The starting design was a nanobody (VHH) directed at an AlpA family transcriptional regulator from Simplicispira suum, and it had no reliably predicted position on that target.

Target sequence: MKSHPPEPPSRPITSFPPGALVRTSDICRDPRRGYAGILPIDRSTWHRWVKSGKAPAGRCLAGTSTRVWEIEVVRSLGTMQ

Starting nanobody: QVQLQESGGGLVQAGGSLRLSCAASRSLGIGPNVNWYRQPPGMQRELVATITYVGITFYADSVKGRFTISRDRARNTVYLQMNSLKPEDTGVYYCNAARVDSETDELLEYWGQGTQVTVSS

Predicted starting complex, target first:
Amino acid sequence: MKSHPPEPPSRPITSFPPGALVRTSDICRDPRRGYAGILPIDRSTWHRWVKSGKAPAGRCLAGTSTRVWEIEVVRSLGTMQ
Amino acid sequence: QVQLQESGGGLVQAGGSLRLSCAASRSLGIGPNVNWYRQPPGMQRELVATITYVGITFYADSVKGRFTISRDRARNTVYLQMNSLKPEDTGVYYCNAARVDSETDELLEYWGQGTQVTVSS
């Protein structure tokens, strides 16, 4: 397996202020990092939700290919609205 | 090629209402979410509301309870009903749609040109 160096533990959910942009690595759980995720799902589940339209497609951060989502949208998927 | 067109902006007194429309020139297919962003004068653009393909909605805290996003799939149109408007709601409102291309997994993203909303005190 080709891997990157381990990422440091993600910051607590309270470190995402209103309007924060988050990536898949922020959204999903990752047991290798000890990270619970904003949602209790793995990356493959998130990808499947995005492709099916259950989750939003996201958008590219300006001038990059990095896909991001607004924290508020991600949180609403974890609650009934 | 898909084009998004915003309409319904204008000048309104505080406490008033406006309905913005975002019409797509054709169906966006499976998977699009549609967003409304706004850019207040001299400030960064911020997300206002989102509706996902399956109908899950989100609202910024500053507009929750006052704004309602909805979709008319038959008309390829998404609406933002804005009630109880405040001067701080003033800004250019942009419609954005995004989906993942099922063949390439690439993000397909579309932006409108924006519509001005001005709320006078």
């Amino acid at each position: 397996m080709k891997s990157h160096p381990p990422e440091p533990p993600s910051r607590p959910i309270t470190s995402f202020p209103p309007g924060a942009l988050v990536r898949t690595s922020d959204i999903c759980r990752d047991p290798r990092r000890g990270y619970a995720g904003i949602l209790p799902i793995d990356r493959s589940t998130w990808h499947r939700w995005v492709k099916s339209g259950k989750a939003p497609a996201g958008r590219c951060l300006a001038g990059t290919s990095t896909r991001v989502w607004e924290i508020e949208v991600v949180r609403s998927l974890g609650t009934m609205q | 090629q898909v084009q998004l067109q915003e309409s319904g902006g204008g000048l309104v007194q505080a406490g008033g209402s406006l309905r913005l429309s975002c019409a797509a020139s054709r169906s966006l297919g499976i998977g699009p979410n549609v967003n409304w962003y706004r850019q207040p004068p001299g400030m960064q653009r911020e997300l206002v509301a989102t509706i996902t393909y399956v109908g899950i909605t989100f609202y910024a805290d500053s507009v929750k309870g006052r704004f309602t996003i909805s979709r008319d799939r038959a008309r390829n149109t998404v609406y933002l009903q804005m009630n109880s408007l405040k001067p701080e709601d003033t800004g250019v409102y942009y419609c954005n749609a995004a989906r993942v291309d099922s063949e390439t997994d690439e993000l397909l993203e579309y932006w409108g040109q924006g519509t001005q909303v001005t709320v006078s005190s």

All structures and binding effects described here were predicted by computation, and none was measured in an experiment. Residues are numbered sequentially along each chain, without an antibody numbering scheme. Each trial altered the best nanobody so far, called the template, and was compared with it.

Trial 1 made the substitution V100A in CDR3, where Val100 could not yet be assigned any contacts. The change was expected to hurt binding. The variant also lacked a dependable pose, so the cost of the smaller side chain had no structural explanation.

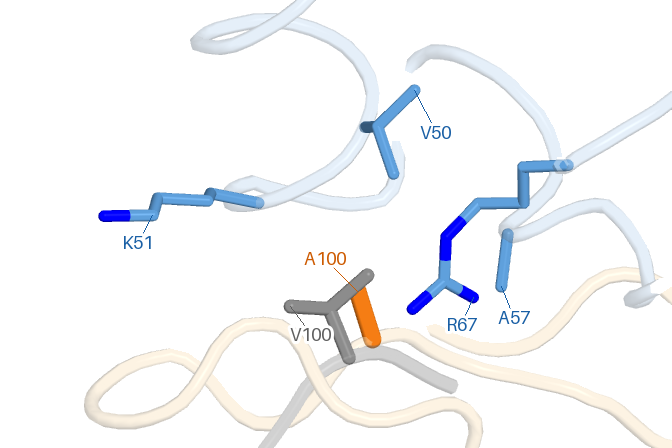
V100A, with the old side chain in gray, the new one in orange and target residues Val50, Lys51, Ala57 and Arg67 in blue. The close-ups each come from a single predicted structure, whose polar contacts are dashed; the text follows the consensus of the predictions, so the two can differ.

Trial 2 introduced T52P in CDR2, at a threonine whose partners were equally unknown. This too was expected to hurt. The nanobody's position remained uncertain, but proline removes a hydroxyl group and restricts the backbone, and either effect may have been unfavorable.

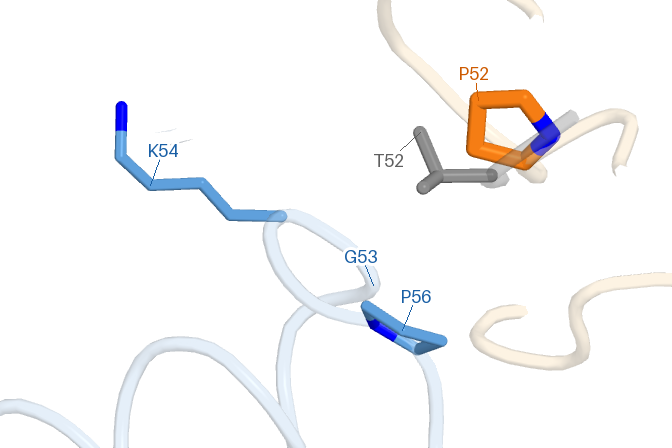
T52P beside target residues Gly53, Lys54 and Pro56.

Trial 3 tested I56N, replacing a CDR2 isoleucine that had no defined contacts. The substitution was expected to help, and the variant became the template. The nanobody now took up a definite position, with Asn56 against the target's Met80. A polar amide apparently suited this site better than a branched hydrocarbon, although that contact alone did not show why.

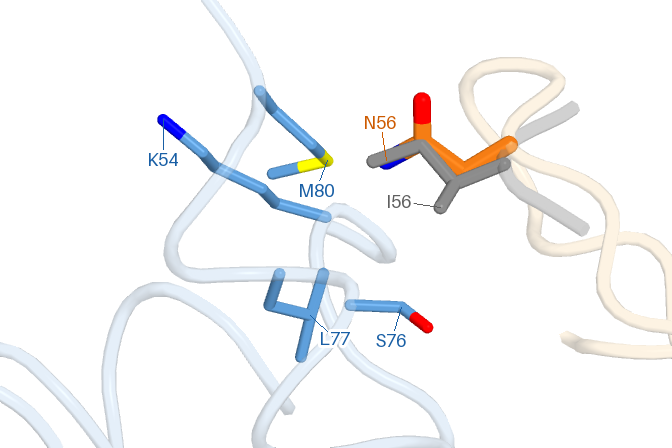
I56N with target residues Lys54, Ser76, Leu77 and Met80.

Trial 4 combined Y53F/V100A. In the template, Tyr53 of CDR2 rested on the target's Gly53, their backbones joined by a hydrogen bond, while Val100 lay against target residues Val50 and Ala57. The pair was expected to hurt binding severely, and the variant could no longer be placed with confidence. Reduced nonpolar contact at position 100 may have contributed, but the two effects could not be separated.

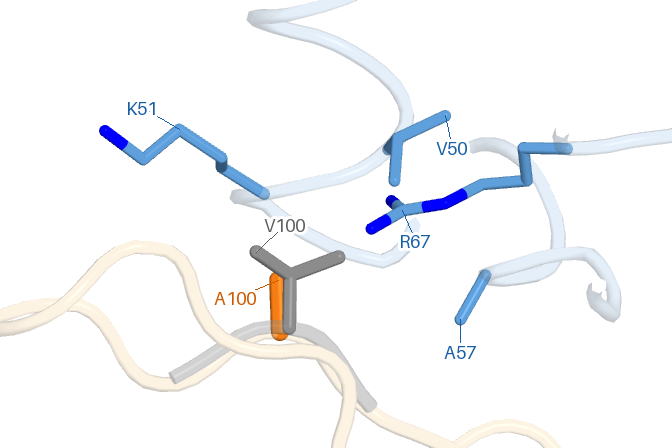
V100A, with the variant laid onto the template's pose, near target residues Val50, Lys51, Ala57 and Arg67.

In trial 5, P32Y replaced a CDR1 proline that made no persistent contact with the target. It was expected to help and was carried forward. Tyr32 made no lasting contact either, but the nanobody's Tyr37 now met the target's Arg59, and its Phe58 met the target's Pro56. Binder Leu107 left target Gly58, and binder Asp61 approached the similarly charged target Glu72. The benefit was probably indirect, perhaps arising from a change in the shape or flexibility of CDR1.

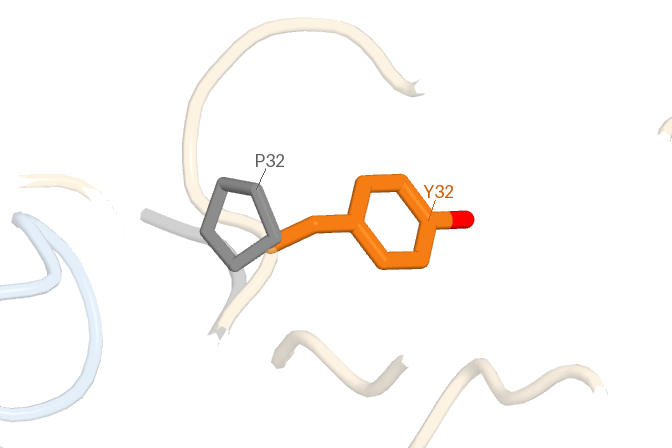
P32Y, with no target residue near enough to be drawn.

Trial 6 made the reversion N56I. By this stage Asn56 both touched the target's Met80 and formed a hydrogen bond to the backbone of its Lys54. Restoring isoleucine was expected to hurt. Ile56 still reached Met80 but could not form the bond. Binder residues Tyr37, Thr52 and Phe58 lost their respective contacts with target Arg59, Pro56 and Met80, although binder Tyr53 gained a backbone hydrogen bond with target Gly53. Together with trial 3, this suggested that the amide helped to align CDR2 with the target's backbone.

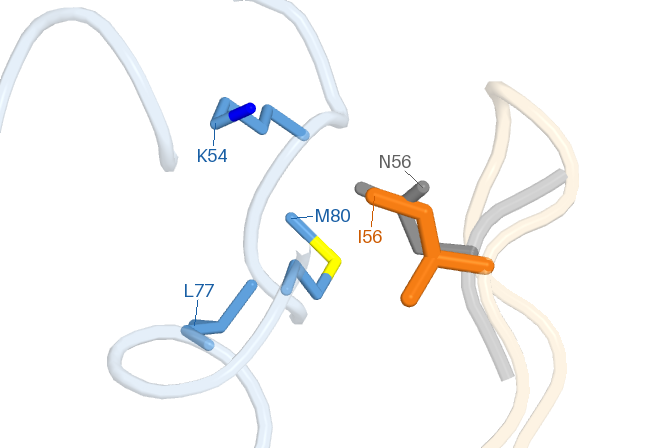
N56I with target residues Lys54, Leu77 and Met80.

Trial 7 placed L107P in CDR3, where the leucine lay against the target's Ala57 and Arg59. The substitution was expected to hurt greatly, and no reliable pose remained. Proline has neither the reach of leucine nor a backbone amide hydrogen, so it may have both removed contact surface and distorted the loop.

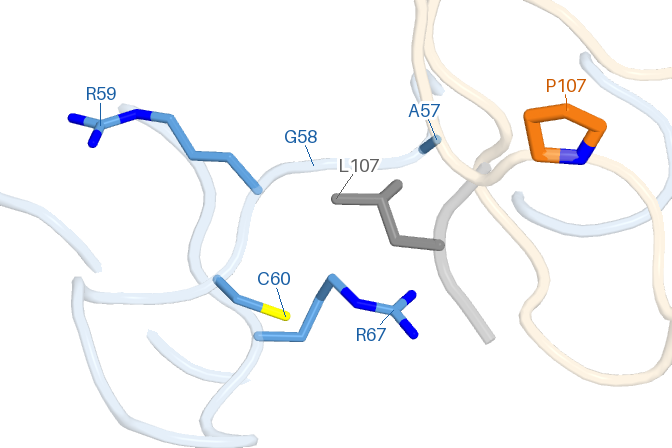
L107P, overlaid on the template's pose, with target residues Ala57 to Cys60 and Arg67.

Trial 8 examined D105S. Asp105 of CDR3 formed a salt bridge with the target's Lys51 and, through its own backbone, a hydrogen bond to the target's Arg67. Serine was expected to hurt binding. The backbone bond survived but the salt bridge did not, which made the missing negative charge the likely cause.

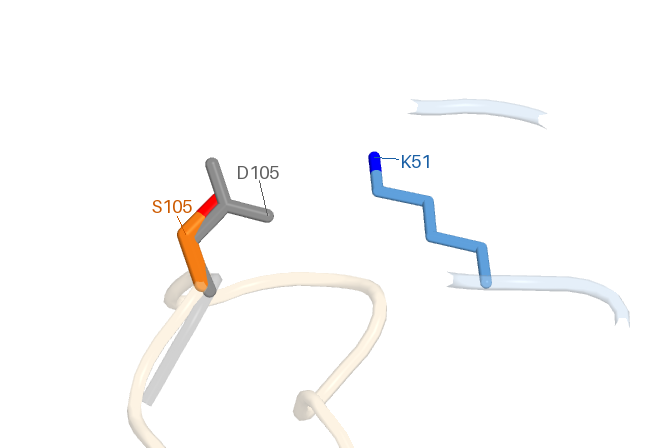
D105S beside the target's Lys51.

Trial 9 introduced F58P in CDR2. The phenylalanine ring lay across a largely nonpolar target patch formed by Pro56, Met80 and the helical residues Val73, Ser76 and Leu77. The change was expected to hurt by a wide margin, and the nanobody lost its defined position. Proline presumably could not cover the same surface, and it may also have disturbed the local backbone.

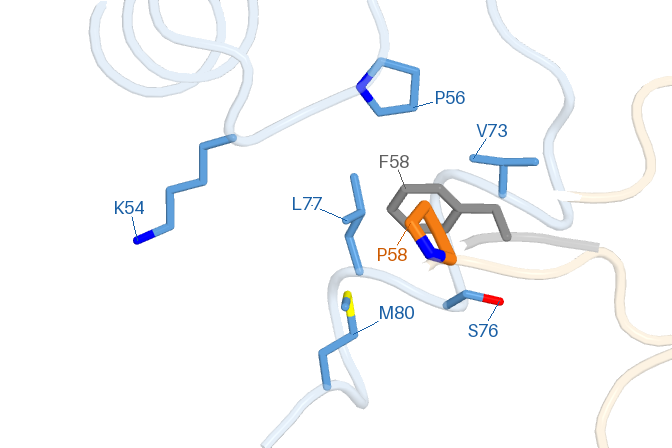
F58P with target residues Pro56, Val73, Ser76, Leu77 and Met80.

Trial 10 paired V54P/D105E. Val54 of CDR2 touched the target's Gly53 and shared a backbone hydrogen bond with it, while Asp105 engaged target Lys51 and Arg67. Together the substitutions were expected to hurt. Glu105 preserved both interactions and also leaned against Lys51. Pro54 stayed in contact with Gly53 but lost the bond, and the hydrogen bonds from binder Thr52 and Asn56 to the target's backbone disappeared as well. This pattern pointed toward the proline, though neither substitution was tested alone.

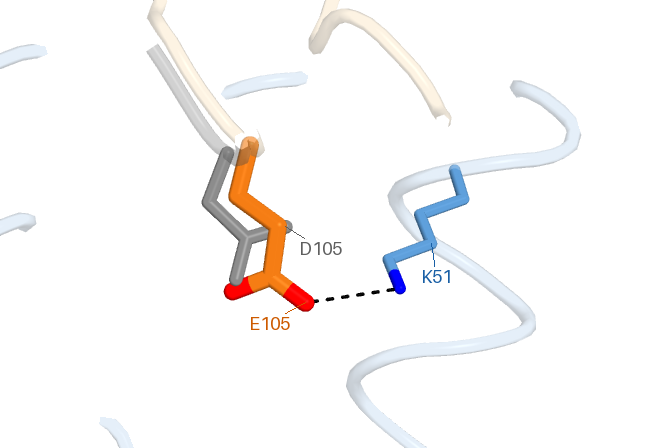
D105E beside the target's Lys51.

Trial 11 made two CDR3 substitutions, A98S/V100A. Ala98 only grazed the target's Ala57, whereas Val100 sat against target Val50 and Ala57. The combination was expected to help, and both changes entered the template. Ser98 lightly contacted target Ala57 and Gly58, and Ala100 just reached target Val50, Ala57 and Arg67. Binder Leu107 gained contact with target Cys60, while binder Asn33 lost a hydrogen bond to the backbone of target Ala57. CDR3 may have settled differently, but V100A alone had been unfavorable in the starting design, so the gain could have come from the serine, the pairing or the altered background.

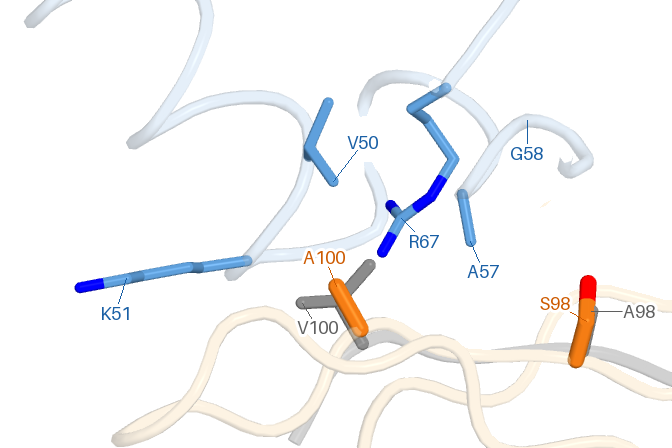
A98S/V100A with target residues Val50, Lys51, Ala57, Gly58 and Arg67.

Trial 12 tested D105T/L107Q. In this template Asp105 made its backbone hydrogen bond to the target's Arg67, and Leu107 nestled among target Ala57, Arg59, Cys60 and Arg67. The pair was expected to hurt substantially, and the complex no longer had a trustworthy arrangement. A polar glutamine was plausibly a poor replacement for the closely fitted leucine, although the loss of charge at position 105 may have shared the blame.

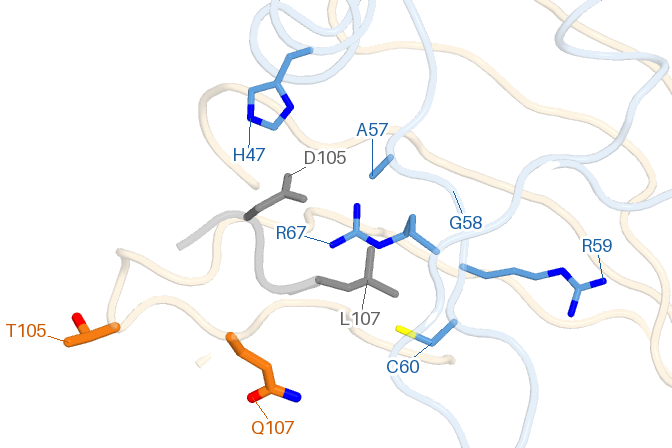
D105T/L107Q, overlaid on the template's pose, with target residues His47, Ala57 to Cys60 and Arg67.

In trial 13, N96F replaced an asparagine at the base of CDR3 that had no consistent target contact. It was expected to hurt severely and left the binding position unresolved. No direct interaction of Asn96 accounted for this, but the bulky ring may have disturbed neighboring residues.

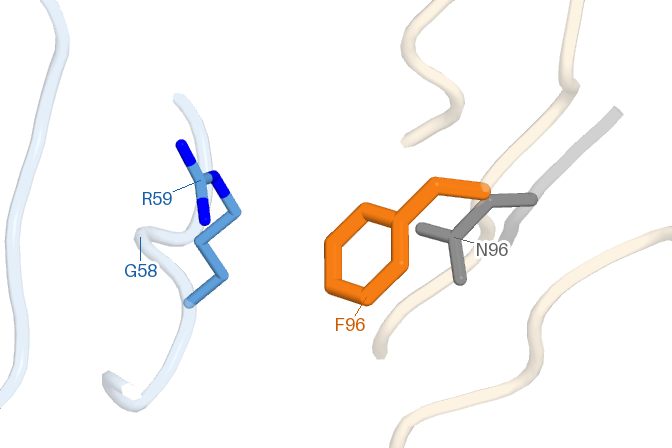
N96F near target residues Gly58 and Arg59.

Trial 14 made N33T in CDR1, where Asn33 rested against the target's Pro56. Threonine was expected to hurt binding greatly. Yet Thr33 kept that contact, and binder Tyr53 gained both packing and a backbone hydrogen bond with target Gly53. The contacts did not explain the result.

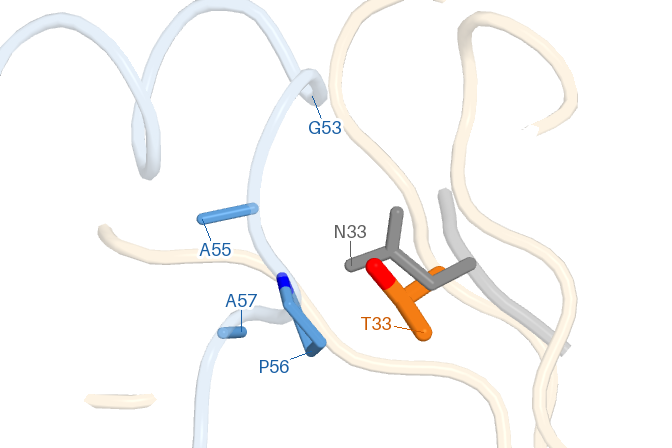
N33T with target residues Gly53, Ala55, Pro56 and Ala57.

Trial 15 tested Y53F alone, at a tyrosine that now only brushed the target's Ser52 and Gly53. Removing the hydroxyl group was expected to help, and the variant became the template. Phe53 lay against target Lys51, Ser52 and Gly53. The backbone of binder Asp101 gained a hydrogen bond to target Lys51, and binder Asp61 came into contact with target Glu72. Binder Thr52 shifted its packing from target Ala55 to Gly53, while binder Val54 lost its backbone bond to that glycine. The less polar ring probably fitted more closely here, although the same substitution had belonged to a strongly unfavorable pair in trial 4, before P32Y and A98S were present.

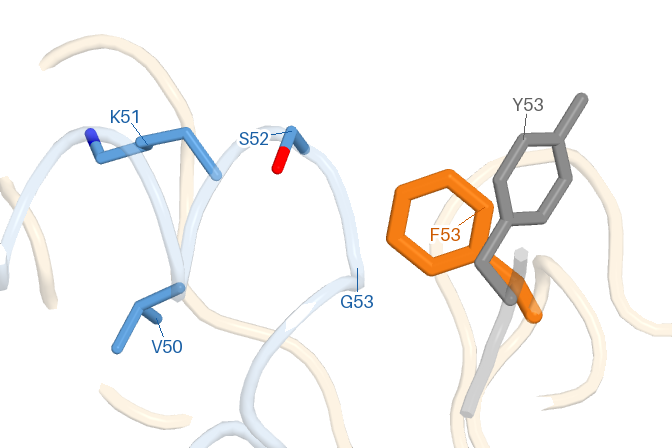
Y53F with target residues Val50, Lys51, Ser52 and Gly53.

Trial 16 applied N33T to the new template, in which Asn33 made only glancing contact with target Pro56 and Ala57. Again it was expected to hurt greatly. Thr33 pressed against Pro56, and binder Val54 recovered its backbone bond with target Gly53. However, binder Thr52, Phe53 and Asp61 lost their packing against target Gly53, Ser52 and Glu72, respectively. The repeated penalty, with differing contact changes, suggested that branched threonine was itself poorly accommodated.

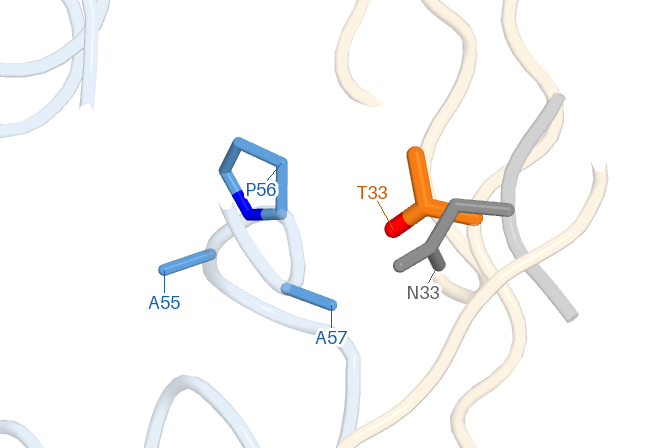
N33T with target residues Ala55, Pro56 and Ala57.

Trial 17 joined N33T/N96F, with Asn33 initially skimming target Pro56 and Ala57 and Asn96 lacking a regular partner. The pair was expected to hurt, though less sharply than either substitution had in its separate trials. Thr33 touched Pro56 and bonded to the backbone of Ala57, while Phe96 lay against target Arg59. Binder Tyr37 exchanged its packing on Arg59 for hydrogen bonds to target Arg59 and Glu70 and contact with the latter. Binder Phe58 lost target Met80, and the close approach of charges between binder Asp61 and target Glu72 was relieved. The new ring may have displaced Tyr37 at a cost that the added bonds did not repay.

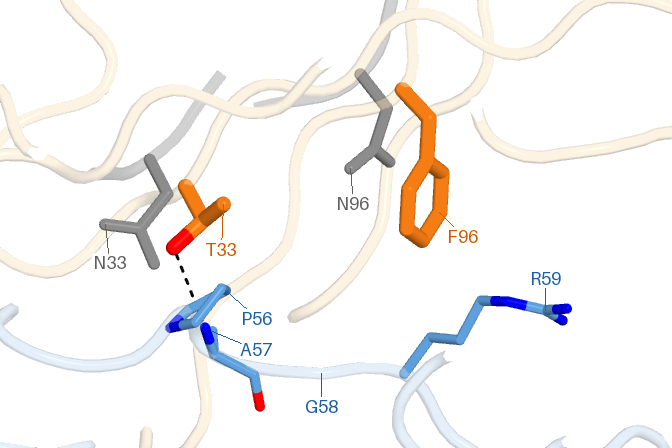
N33T/N96F with target residues Pro56, Ala57, Gly58 and Arg59.

Trial 18 combined G29S/N96F, at CDR1 and CDR3 positions that had no sustained contact with the target. These substitutions were expected to hurt. Ser29 found no steady partner, and Phe96 again met target Arg59, with binder Tyr37 trading its packing there for hydrogen bonds to target Arg59 and Glu70. Binder Asn33 gained packing against target Pro56, and binder Asp61 moved away from target Glu72. The recurring rearrangement implicated Phe96, although an effect of Ser29 could not be excluded.

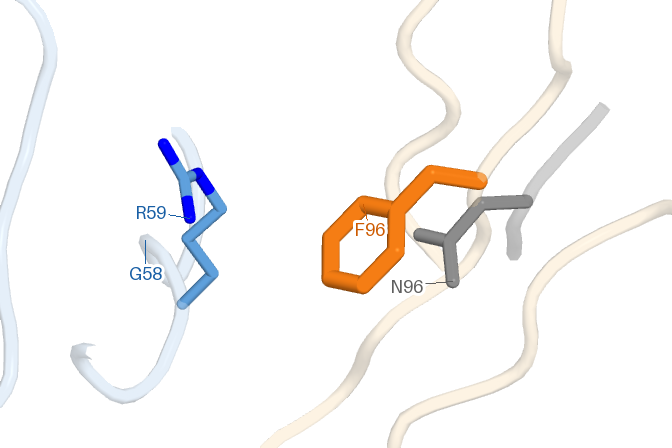
N96F beside target residues Gly58 and Arg59.

The best design overall was the template established in trial 15, which carried P32Y/Y53F/I56N/A98S/V100A. It was predicted to bind far better than the starting nanobody, and its interface was modelled with confidence.

Final nanobody: QVQLQESGGGLVQAGGSLRLSCAASRSLGIGYNVNWYRQPPGMQRELVATITFVGNTFYADSVKGRFTISRDRARNTVYLQMNSLKPEDTGVYYCNASRADSETDELLEYWGQGTQVTVSS

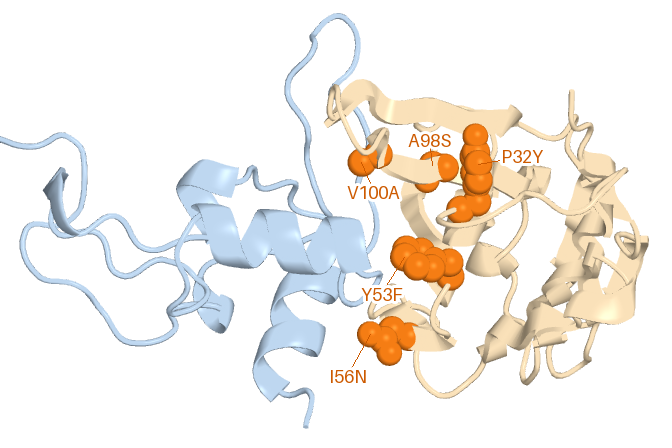
The whole final complex, with the target in pale blue, the nanobody in pale orange and the side chains that differ from the start as orange spheres.

Taken together, the predictions favored a binder that followed the target's loop from Gly53 to Cys60, with nonpolar side chains covering its surface and polar groups meeting its backbone. In CDR2, this meant an aromatic Phe58 spanning target Pro56 and the neighboring helix, Phe53 against target Lys51 to Gly53, and the small polar Thr52 and Asn56 bonding to the backbone of target Gly53 and Lys54. In CDR3, it meant a hydrophobic Leu107 among target Ala57, Arg59, Cys60 and Arg67, aspartate at position 105, and the small Ser98 and Ala100 taken as a pair. The backbones of binder Asp101 and Ser102 engaged target Lys51, and that of Asp105 engaged target Arg67. The framework also took part, with Tyr37 against target Arg59, Leu47 against target Glu70, and Asp61 in a salt bridge with target Arg75 despite the nearby Glu72.

In CDR1 the predictions favored tyrosine over proline at position 32, even without a direct contact. They disfavored proline at binder positions 52, 58 and 107, and possibly 54, along with isoleucine at 56, serine at 105, threonine at 33 and phenylalanine at 96. Variants carrying either of the last two remained unfavorable even when they added hydrogen bonds, so the predictions favored keeping asparagine at both positions.